Researcher: The site on this STAS-like domain-containing protein from Dysgonomonas combines an exposed strand edge, greasy loop residues and polar helix faces. A binder has to satisfy backbone hydrogen bonds there while fitting side chains to both oily and polar neighbours.

The target sequence is: MKISNIIKSNLAITYQQGEKVRDRIIKKLYHGKRATVDCGGLICMTTHFLYPITDLVLLYPKEYLEKHIRFTNISKSNADLLRRCIDNTLKLKESDT

The starting minibinder is: MDFKITTEPIKNGKGFVKKVTVTADGYTVEFDVFPDGSAIIYAKSKKSKYSLQELANFNGKLNEKIILEVAKLLIKELEEIIKKLEKQ

Predicted starting complex, target first:
């Protein structure tokens, strides 16, 4: 699945755009499939866009997501941003306990 | 809706940071741009207490056209949030 096709834009900015991508990922996982998320063609990626996606770590074990979700054509800076969002979500989960 | 863009240089932390401000019809979107091509983006309304703050990567591709497109998307999203909350 290609992000730019899902959101019909090369600007991955809003929470709603991130929800559309999350919903497509959940559909793949529900059918027992692996989700390949293609970040090609994106000019911009924000934390607001990423949080609906990284919130999946609250619903699934991290190890499961690592085996079933793969990001392709992602820049190093955007991969670092993604990792930052995952870490922040996990920190918030830990502090709520 | 008429958009006004202003740019000012700001030194902050590890180097030169510029601030780009977009204003339109009671909304302000501010971009604190860092040398590595990342930015902190703030969107706020003069008519409401609600605001948005985000980290973003532009990979060195930030220009006036991209700034305007991002600002329009964030203003629309903030406007929808305010509209929903004011209908309560």
């Amino acid at each position: 699945m290609k992000i730019s096709n899902i959101i019909k834009s090369n600007l991955a900015i809003t929470y709603q755009q991130g929800e559309k991508v999350r919903d497509r990922i959940i559909k793949k996982l529900y059918h027992g499939k692996r989700a390949t998320v293609d970040c090609g063609g994106l000019i911009c990626m924000t934390t607001h866009f990423l949080y609906p996606i990284t919130d999946l770590v609250l619903l699934y074990p991290k190890e499961y997501l690592e085996k079933h979700i793969r990001f392709t054509n992602i820049s190093k800076s955007n991969a670092d941003l993604l990792r930052r969002c995952i870490d922040n979500t996990l920190k918030l989960k830990e502090s709520d306990t | 809706m008429d958009f006004k863009i202003t740019t000012e240089p700001i030194k902050n932390g590890k180097g030169f940071v510029k601030k780009v401000t977009v204003t339109a019809d009671g909304y302000t979107v501010e971009f604190d741009v860092f040398p590595d091509g990342s930015a902190i983006i703030y969107a706020k309304s003069k008519k409401s207490k609600y605001s948005l703050q985000e980290l973003a990567n532009f990979n060195g591709k930030l220009n006036e056209k991209i700034i305007l497109e991002v600002a329009k998307l964030l203003i629309k999203e903030l406007e929808e949030i305010i509209k929903k909350l004011e209908k309560q």

Modeller: All structures and binding changes here come from a prediction model's assessment of each variant, and none is measured. The binder lays its fifth strand along the target's Cys44 to Thr47, while its helix covers the target's Leu11, Ile13 and Thr14. The starting design is the current lead.

Researcher: What does L55Y+L74R do to the binder?

Modeller: It is less likely to bind, by the model. Binder Leu55 lies against target Leu81, and binder Leu74 against target Ile13, but the candidate has no reliable placement. A bulky ring or a charge beside a greasy residue could be responsible.

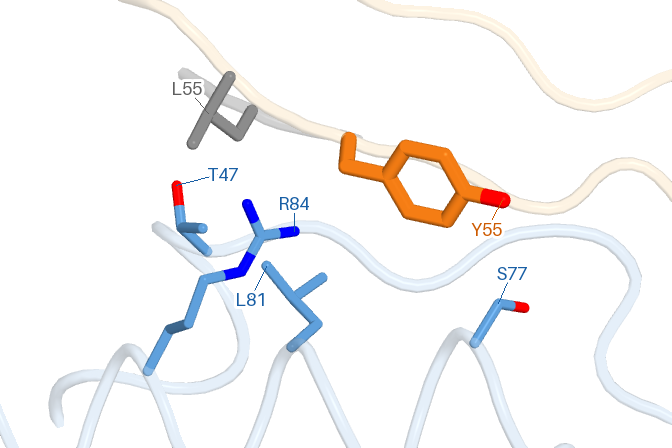
L55Y near target Thr47, Leu81 and Arg84, with the old side chain gray, the new one orange and target residues blue. Each close-up shows one of several predicted models, with close polar atoms joined by dashes; the text follows the consensus of the predictions, so the two can differ.

Researcher: And K61E+E77D?

Modeller: The modelled interface improves, and this becomes the current lead. The shorter binder Asp77 still touches target Thr14 and hydrogen-bonds to His48, though it loses the bond to Tyr15's backbone. Binder Glu61 leaves target Ile43, while binder Asn59 now rests on that residue and pairs with its backbone. Extended strand pairing may outweigh the losses, but neither edit can be credited alone.

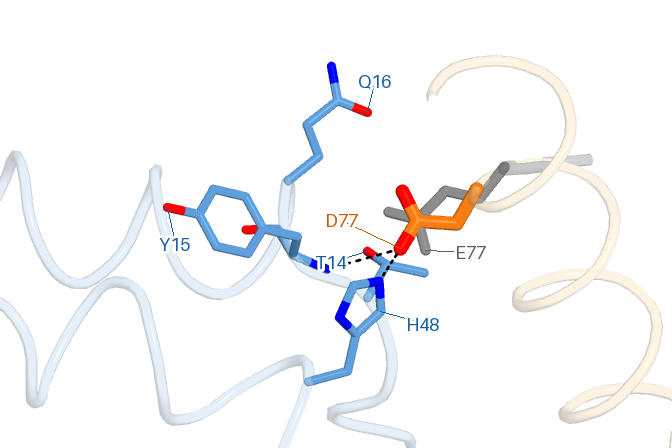
E77D with target Thr14, Tyr15 and His48.

Researcher: How does S51T+K65E+E69K compare?

Modeller: It performs about the same in silico, so it is not kept. Binder positions 51 and 65 make no lasting target contact, and Lys69 leans on target Leu11 as glutamate does. That contact probably uses the side chain's carbon stem, whatever the charge at its tip.

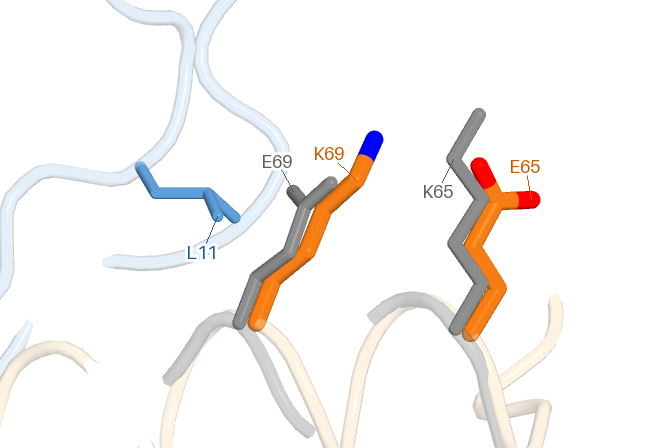
E69K and K65E with target Leu11.

Researcher: What about E54S+N57G+E69L?

Modeller: That is expected to hurt. Binder Ser54 still hydrogen-bonds to target Thr47 and His48, and Leu69 still meets target Leu11. Binder Gly57 keeps its backbone pairing with target Met45 but loses the asparagine's bonds to target Ser77 and Asn78. Losing that bridge to the target's helix is a plausible cause.

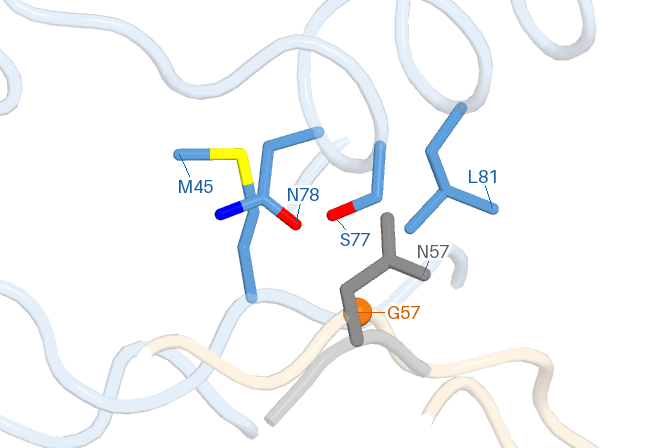
N57G with target Met45, Ser77 and Asn78.

Researcher: Suppose the edits are E54Y+L55A+I66L.

Modeller: The candidate underperforms in silico. Binder Tyr54 touches target His48 but lacks the glutamate's hydrogen bonds. Binder Ala55 retains its backbone bonds to target Thr47 yet cannot reach Leu81 or Arg84. Binder Leu66 adds contact with target Leu11, apparently too little to compensate.

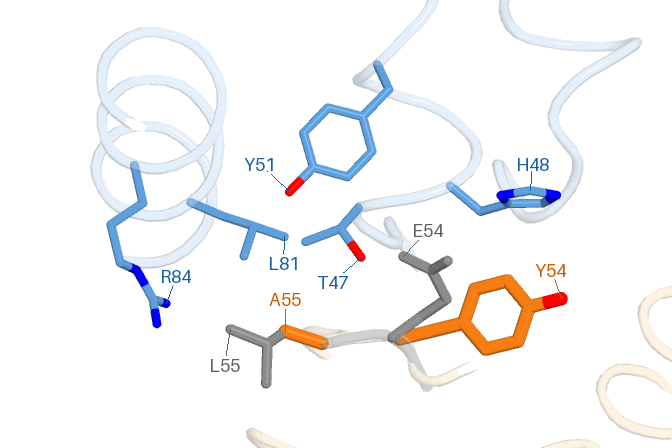
L55A and E54Y with target Thr47, His48, Leu81 and Arg84.

Researcher: How does N59V+I81S fare?

Modeller: It is much less likely to bind, by the model, and has no dependable docked arrangement. In the current lead, binder Asn59 pairs with target Ile43, while binder Ile81 only grazes target His48. Valine may suit that loop's shape poorly, or serine may weaken the binder's helix.

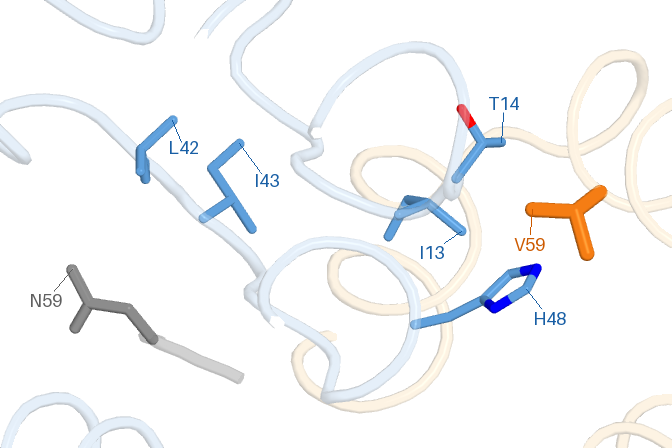
N59V laid onto the earlier design's pose, near target Leu42 and Ile43.

Researcher: What happens with N57G+N59D+D77N?

Modeller: The modelled interface deteriorates. Binder Gly57 again gives up target Ser77 and Asn78, although binder Asp59 picks up a bond to Asn78. Binder Asn77 loses the bond to target His48 and only brushes that surface. Both glycine candidates fall behind, which suggests the Asn57 side chain matters, though neither isolates it.

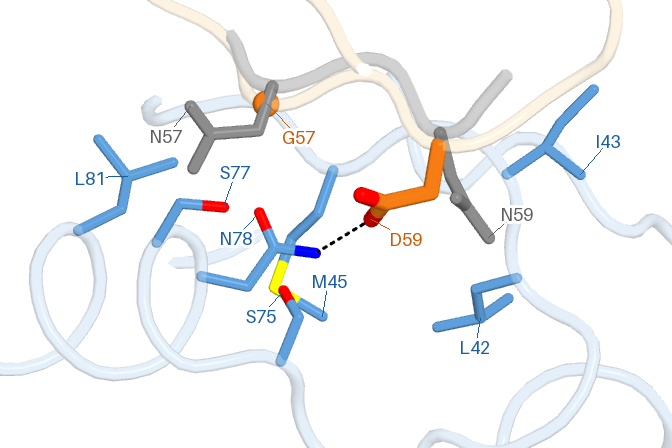
N57G and N59D with target Ile43, Met45, Ser77 and Asn78.

Researcher: And F58L+L73Y?

Modeller: It is computed to be strongly unfavorable, with no trustworthy position on the target. In the current lead, binder Phe58 covers target Cys44, and binder Leu73 fits against target Leu11, Ile13 and Thr14. Shrinking one may leave a gap, and enlarging the other may crowd the loop.

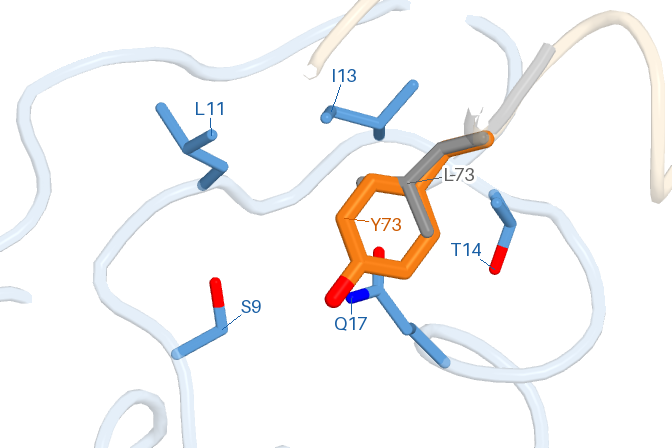
L73Y with target Leu11, Ile13 and Thr14.

Researcher: What is the prediction for L55M+D77Y?

Modeller: It is expected to hurt. Binder Met55 keeps target Thr47 and Arg84 but loses Leu81. Binder Tyr77 lies against target Gln16 and His48, giving up the aspartate's hydrogen bond and Thr14 contact. Binder Leu73 also leaves target Ile13, so the large ring may disturb how the helix sits.

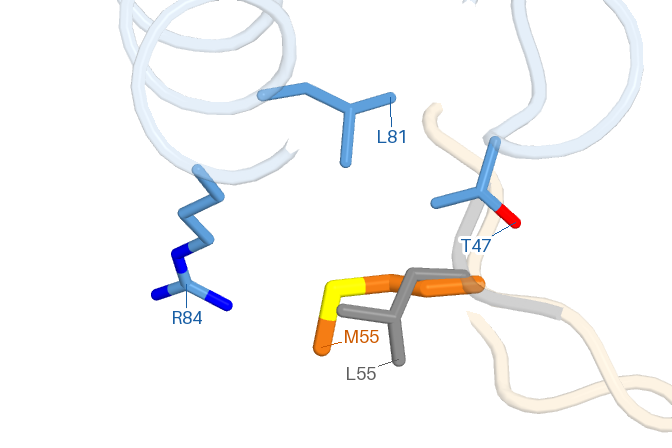
L55M with target Thr47, Leu81 and Arg84.

Researcher: Take A56V+N59S+I66V.

Modeller: The modelled interface deteriorates sharply. Binder Val56 touches target Cys44 as well as Thr46, and Ser59 adds bonds to the backbone of target Leu42 and Ile43. The shorter binder Val66 no longer reaches target Ile43. That loss could matter, or branching at position 56 could crowd the paired strands.

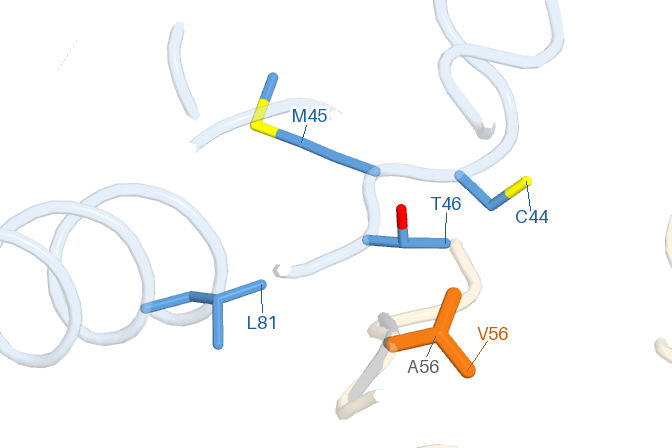
A56V with target Cys44, Met45 and Thr46.

Researcher: What about T28V+E54Q+L55D?

Modeller: It is more likely to bind, by the model, and becomes the current lead. Binder Asp55 keeps its backbone bonds to target Thr47 and trades greasy contacts for a salt bridge with target Arg84. Binder Gln54 shifts a hydrogen bond from target Thr47 to Thr46, while Val28 stays off the interface. The charge pair is an appealing explanation, and the neutral amide may avoid placing two acids side by side, but their effects are not separated. Binder Asp77 loses its bond to target His48, so that bond seems dispensable.

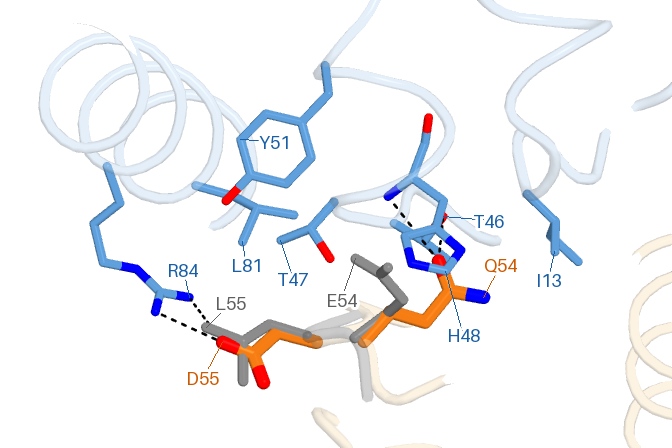
L55D and E54Q with target Thr46, Thr47, His48 and Arg84.

Researcher: How does Q53A+Q54A+F58W do?

Modeller: It is computed to be unfavorable. Binder position 53 hardly meets the target either way, but Ala54 loses the bonds to target Thr46 and the His48 backbone. Binder Trp58 still covers target Cys44, while binder Ile66 slips off target Ile43. Lost polar contacts and added bulk could both contribute.

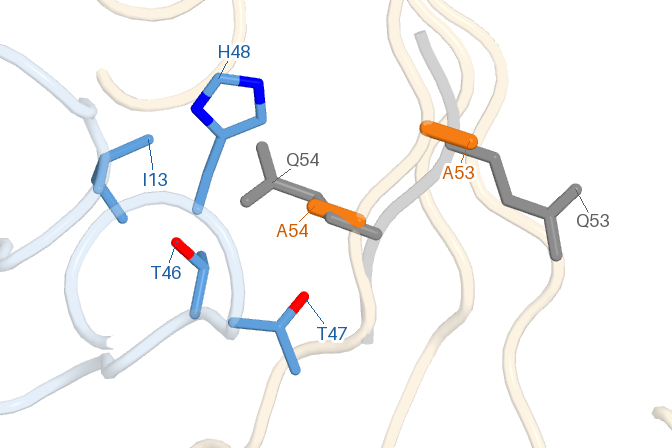
Q54A and Q53A with target Thr46, Thr47 and His48.

Researcher: And Q53T+Q54Y?

Modeller: That underperforms in silico. Binder Thr53, like glutamine, only skims target His48. Binder Tyr54 lies against target Thr46 and His48 but hydrogen-bonds to neither. Together with the alanine candidate, this suggests that position 54 needs a well-placed polar group as well as surface contact.

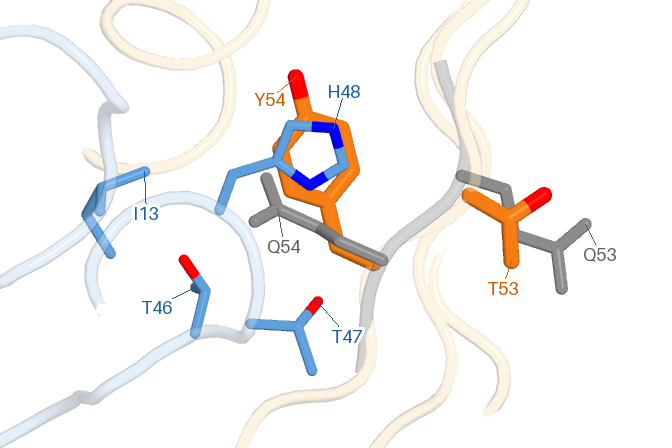
Q54Y and Q53T with target Thr46, Thr47 and His48.

Researcher: What comes of L52S+A56H+N57V?

Modeller: It is expected to hurt badly. Binder Ser52 largely lets go of target His48, and His56 spreads onto target Cys44. Binder Val57 still touches target Ser77 but loses every hydrogen bond, including the backbone pairing with Met45. Extra bulk at position 56 may be prying the strands apart, though the other edits cloud that reading.

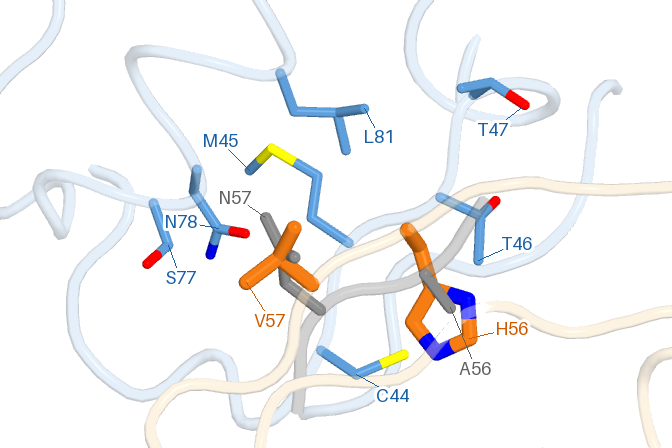
N57V and A56H with target Cys44, Met45, Ser77 and Asn78.

Researcher: How about T6I+L52I+L73I?

Modeller: It outperforms the current lead in silico and takes its place. Binder Ile73 settles against target Leu11 and Ile13, where leucine has come to make only glancing contact. Binder Ile52 keeps target His48, Ile6 is away from the interface, and Gln54 gains a bond to target Ile13's backbone. A closer hydrophobic fit may explain the gain, although the two strand isoleucines could also steady the binder's sheet.

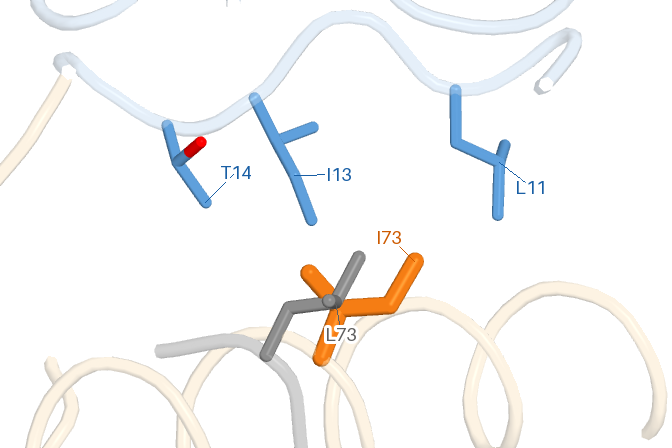
L73I with target Leu11, Ile13 and Thr14.

Researcher: What does K11N+Y50I+I66L change?

Modeller: The modelled interface is essentially unchanged, and the current lead stays. Binder positions 11 and 50 sit in loops without steady target contact. Binder Leu66 keeps target Ile43 and adds Leu11, so either isomer seems acceptable there.

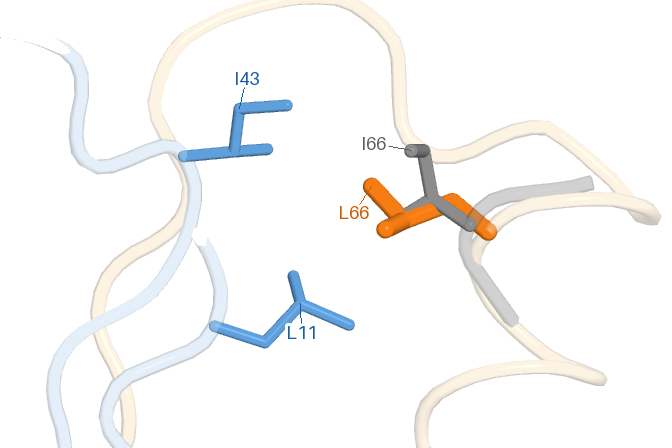
I66L with target Leu11 and Ile43.

Researcher: And V17T+Q53E+L78G?

Modeller: It is about as likely to bind, by the model, and is not carried forward. Binder positions 17 and 78 do not engage the target. Binder position 53 bonds to target His48 through its backbone, which glutamate supplies just as glutamine does.

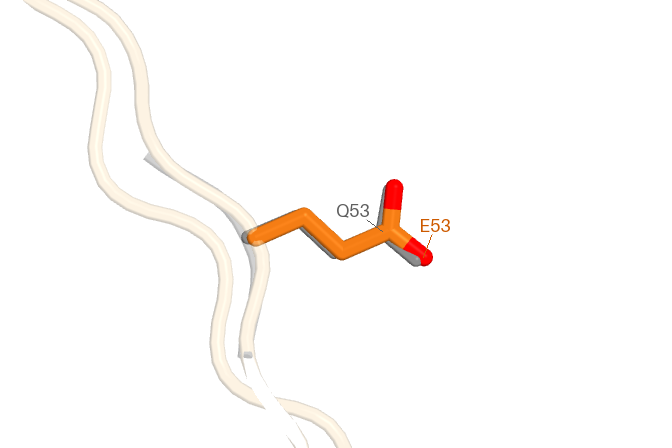
Q53E, with no target residue close enough to be drawn.

Researcher: What about K44Y+L62I?

Modeller: It is computed to be neutral, so the current lead stands. Neither binder position holds a contact with the target before or after, which probably explains the indifference.

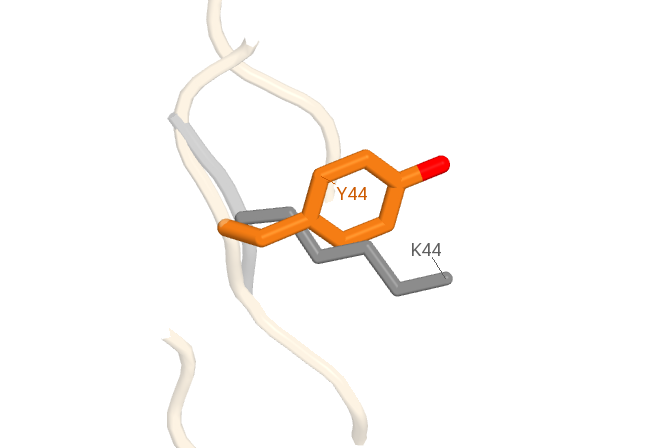
K44Y, with no target residue close enough to be drawn.

Researcher: How does Q54E+D55E+A56I compare?

Modeller: It is computed to be highly unfavorable. Binder Glu55 preserves the salt bridge with target Arg84, while Glu54 keeps target Thr46 and His48 but loses the bond to Ile13's backbone. Binder Ile56 reaches target Cys44, and the binder's helix loses contacts from Val70 to target Leu11 and from Asp77 to target Thr14. Every candidate with a larger residue at position 56 falls far behind, so crowding is a reasonable inference, though each carries other edits.

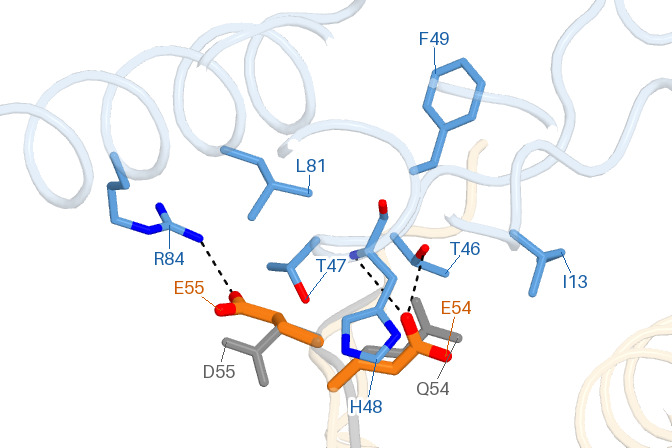
D55E and Q54E with target Ile13, Thr46, His48 and Arg84.

Researcher: Which design comes out best overall?

Modeller: The one combining K61E+E77D, T28V+E54Q+L55D and T6I+L52I+L73I. It has a confidently modelled interface and is predicted to be far more likely to bind than the start.

Its sequence is: MDFKIITEPIKNGKGFVKKVTVTADGYVVEFDVFPDGSAIIYAKSKKSKYSIQQDANFNGELNEKIILEVAKILIKDLEEIIKKLEKQ

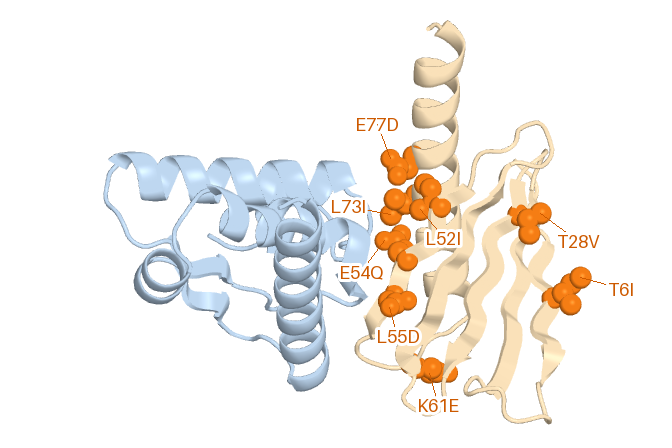
The final complex, with the target pale blue, the binder pale orange and side chains that differ from the start as orange spheres.

Researcher: So what does this target want from a binder?

Modeller: The predictions favor a binder strand and adjoining loop whose backbone pairs with target Thr47, Met45 and Ile43 through positions 55, 57 and 59. Along it, they favor glutamine at 54 for hydrogen bonds around target Thr46 and His48, aspartate at 55 facing target Arg84, a small alanine at 56, and asparagine at 57 reaching target Ser77 and Asn78. Binder Ile52 covers target His48, Phe58 covers Cys44, and Asn59 rests on Ile43.

On the binder's helix, they favor aliphatic residues at 66, 70, 73 and 74 against target Ile43, Leu11 and Ile13, with a short aspartate at 77 beside target Thr14. They argue against enlarging position 56, removing the amide at 57, and placing tyrosine at 54, 55, 73 or 77. Since edits always come in groups, these preferences are inferences, firmest where several candidates agree.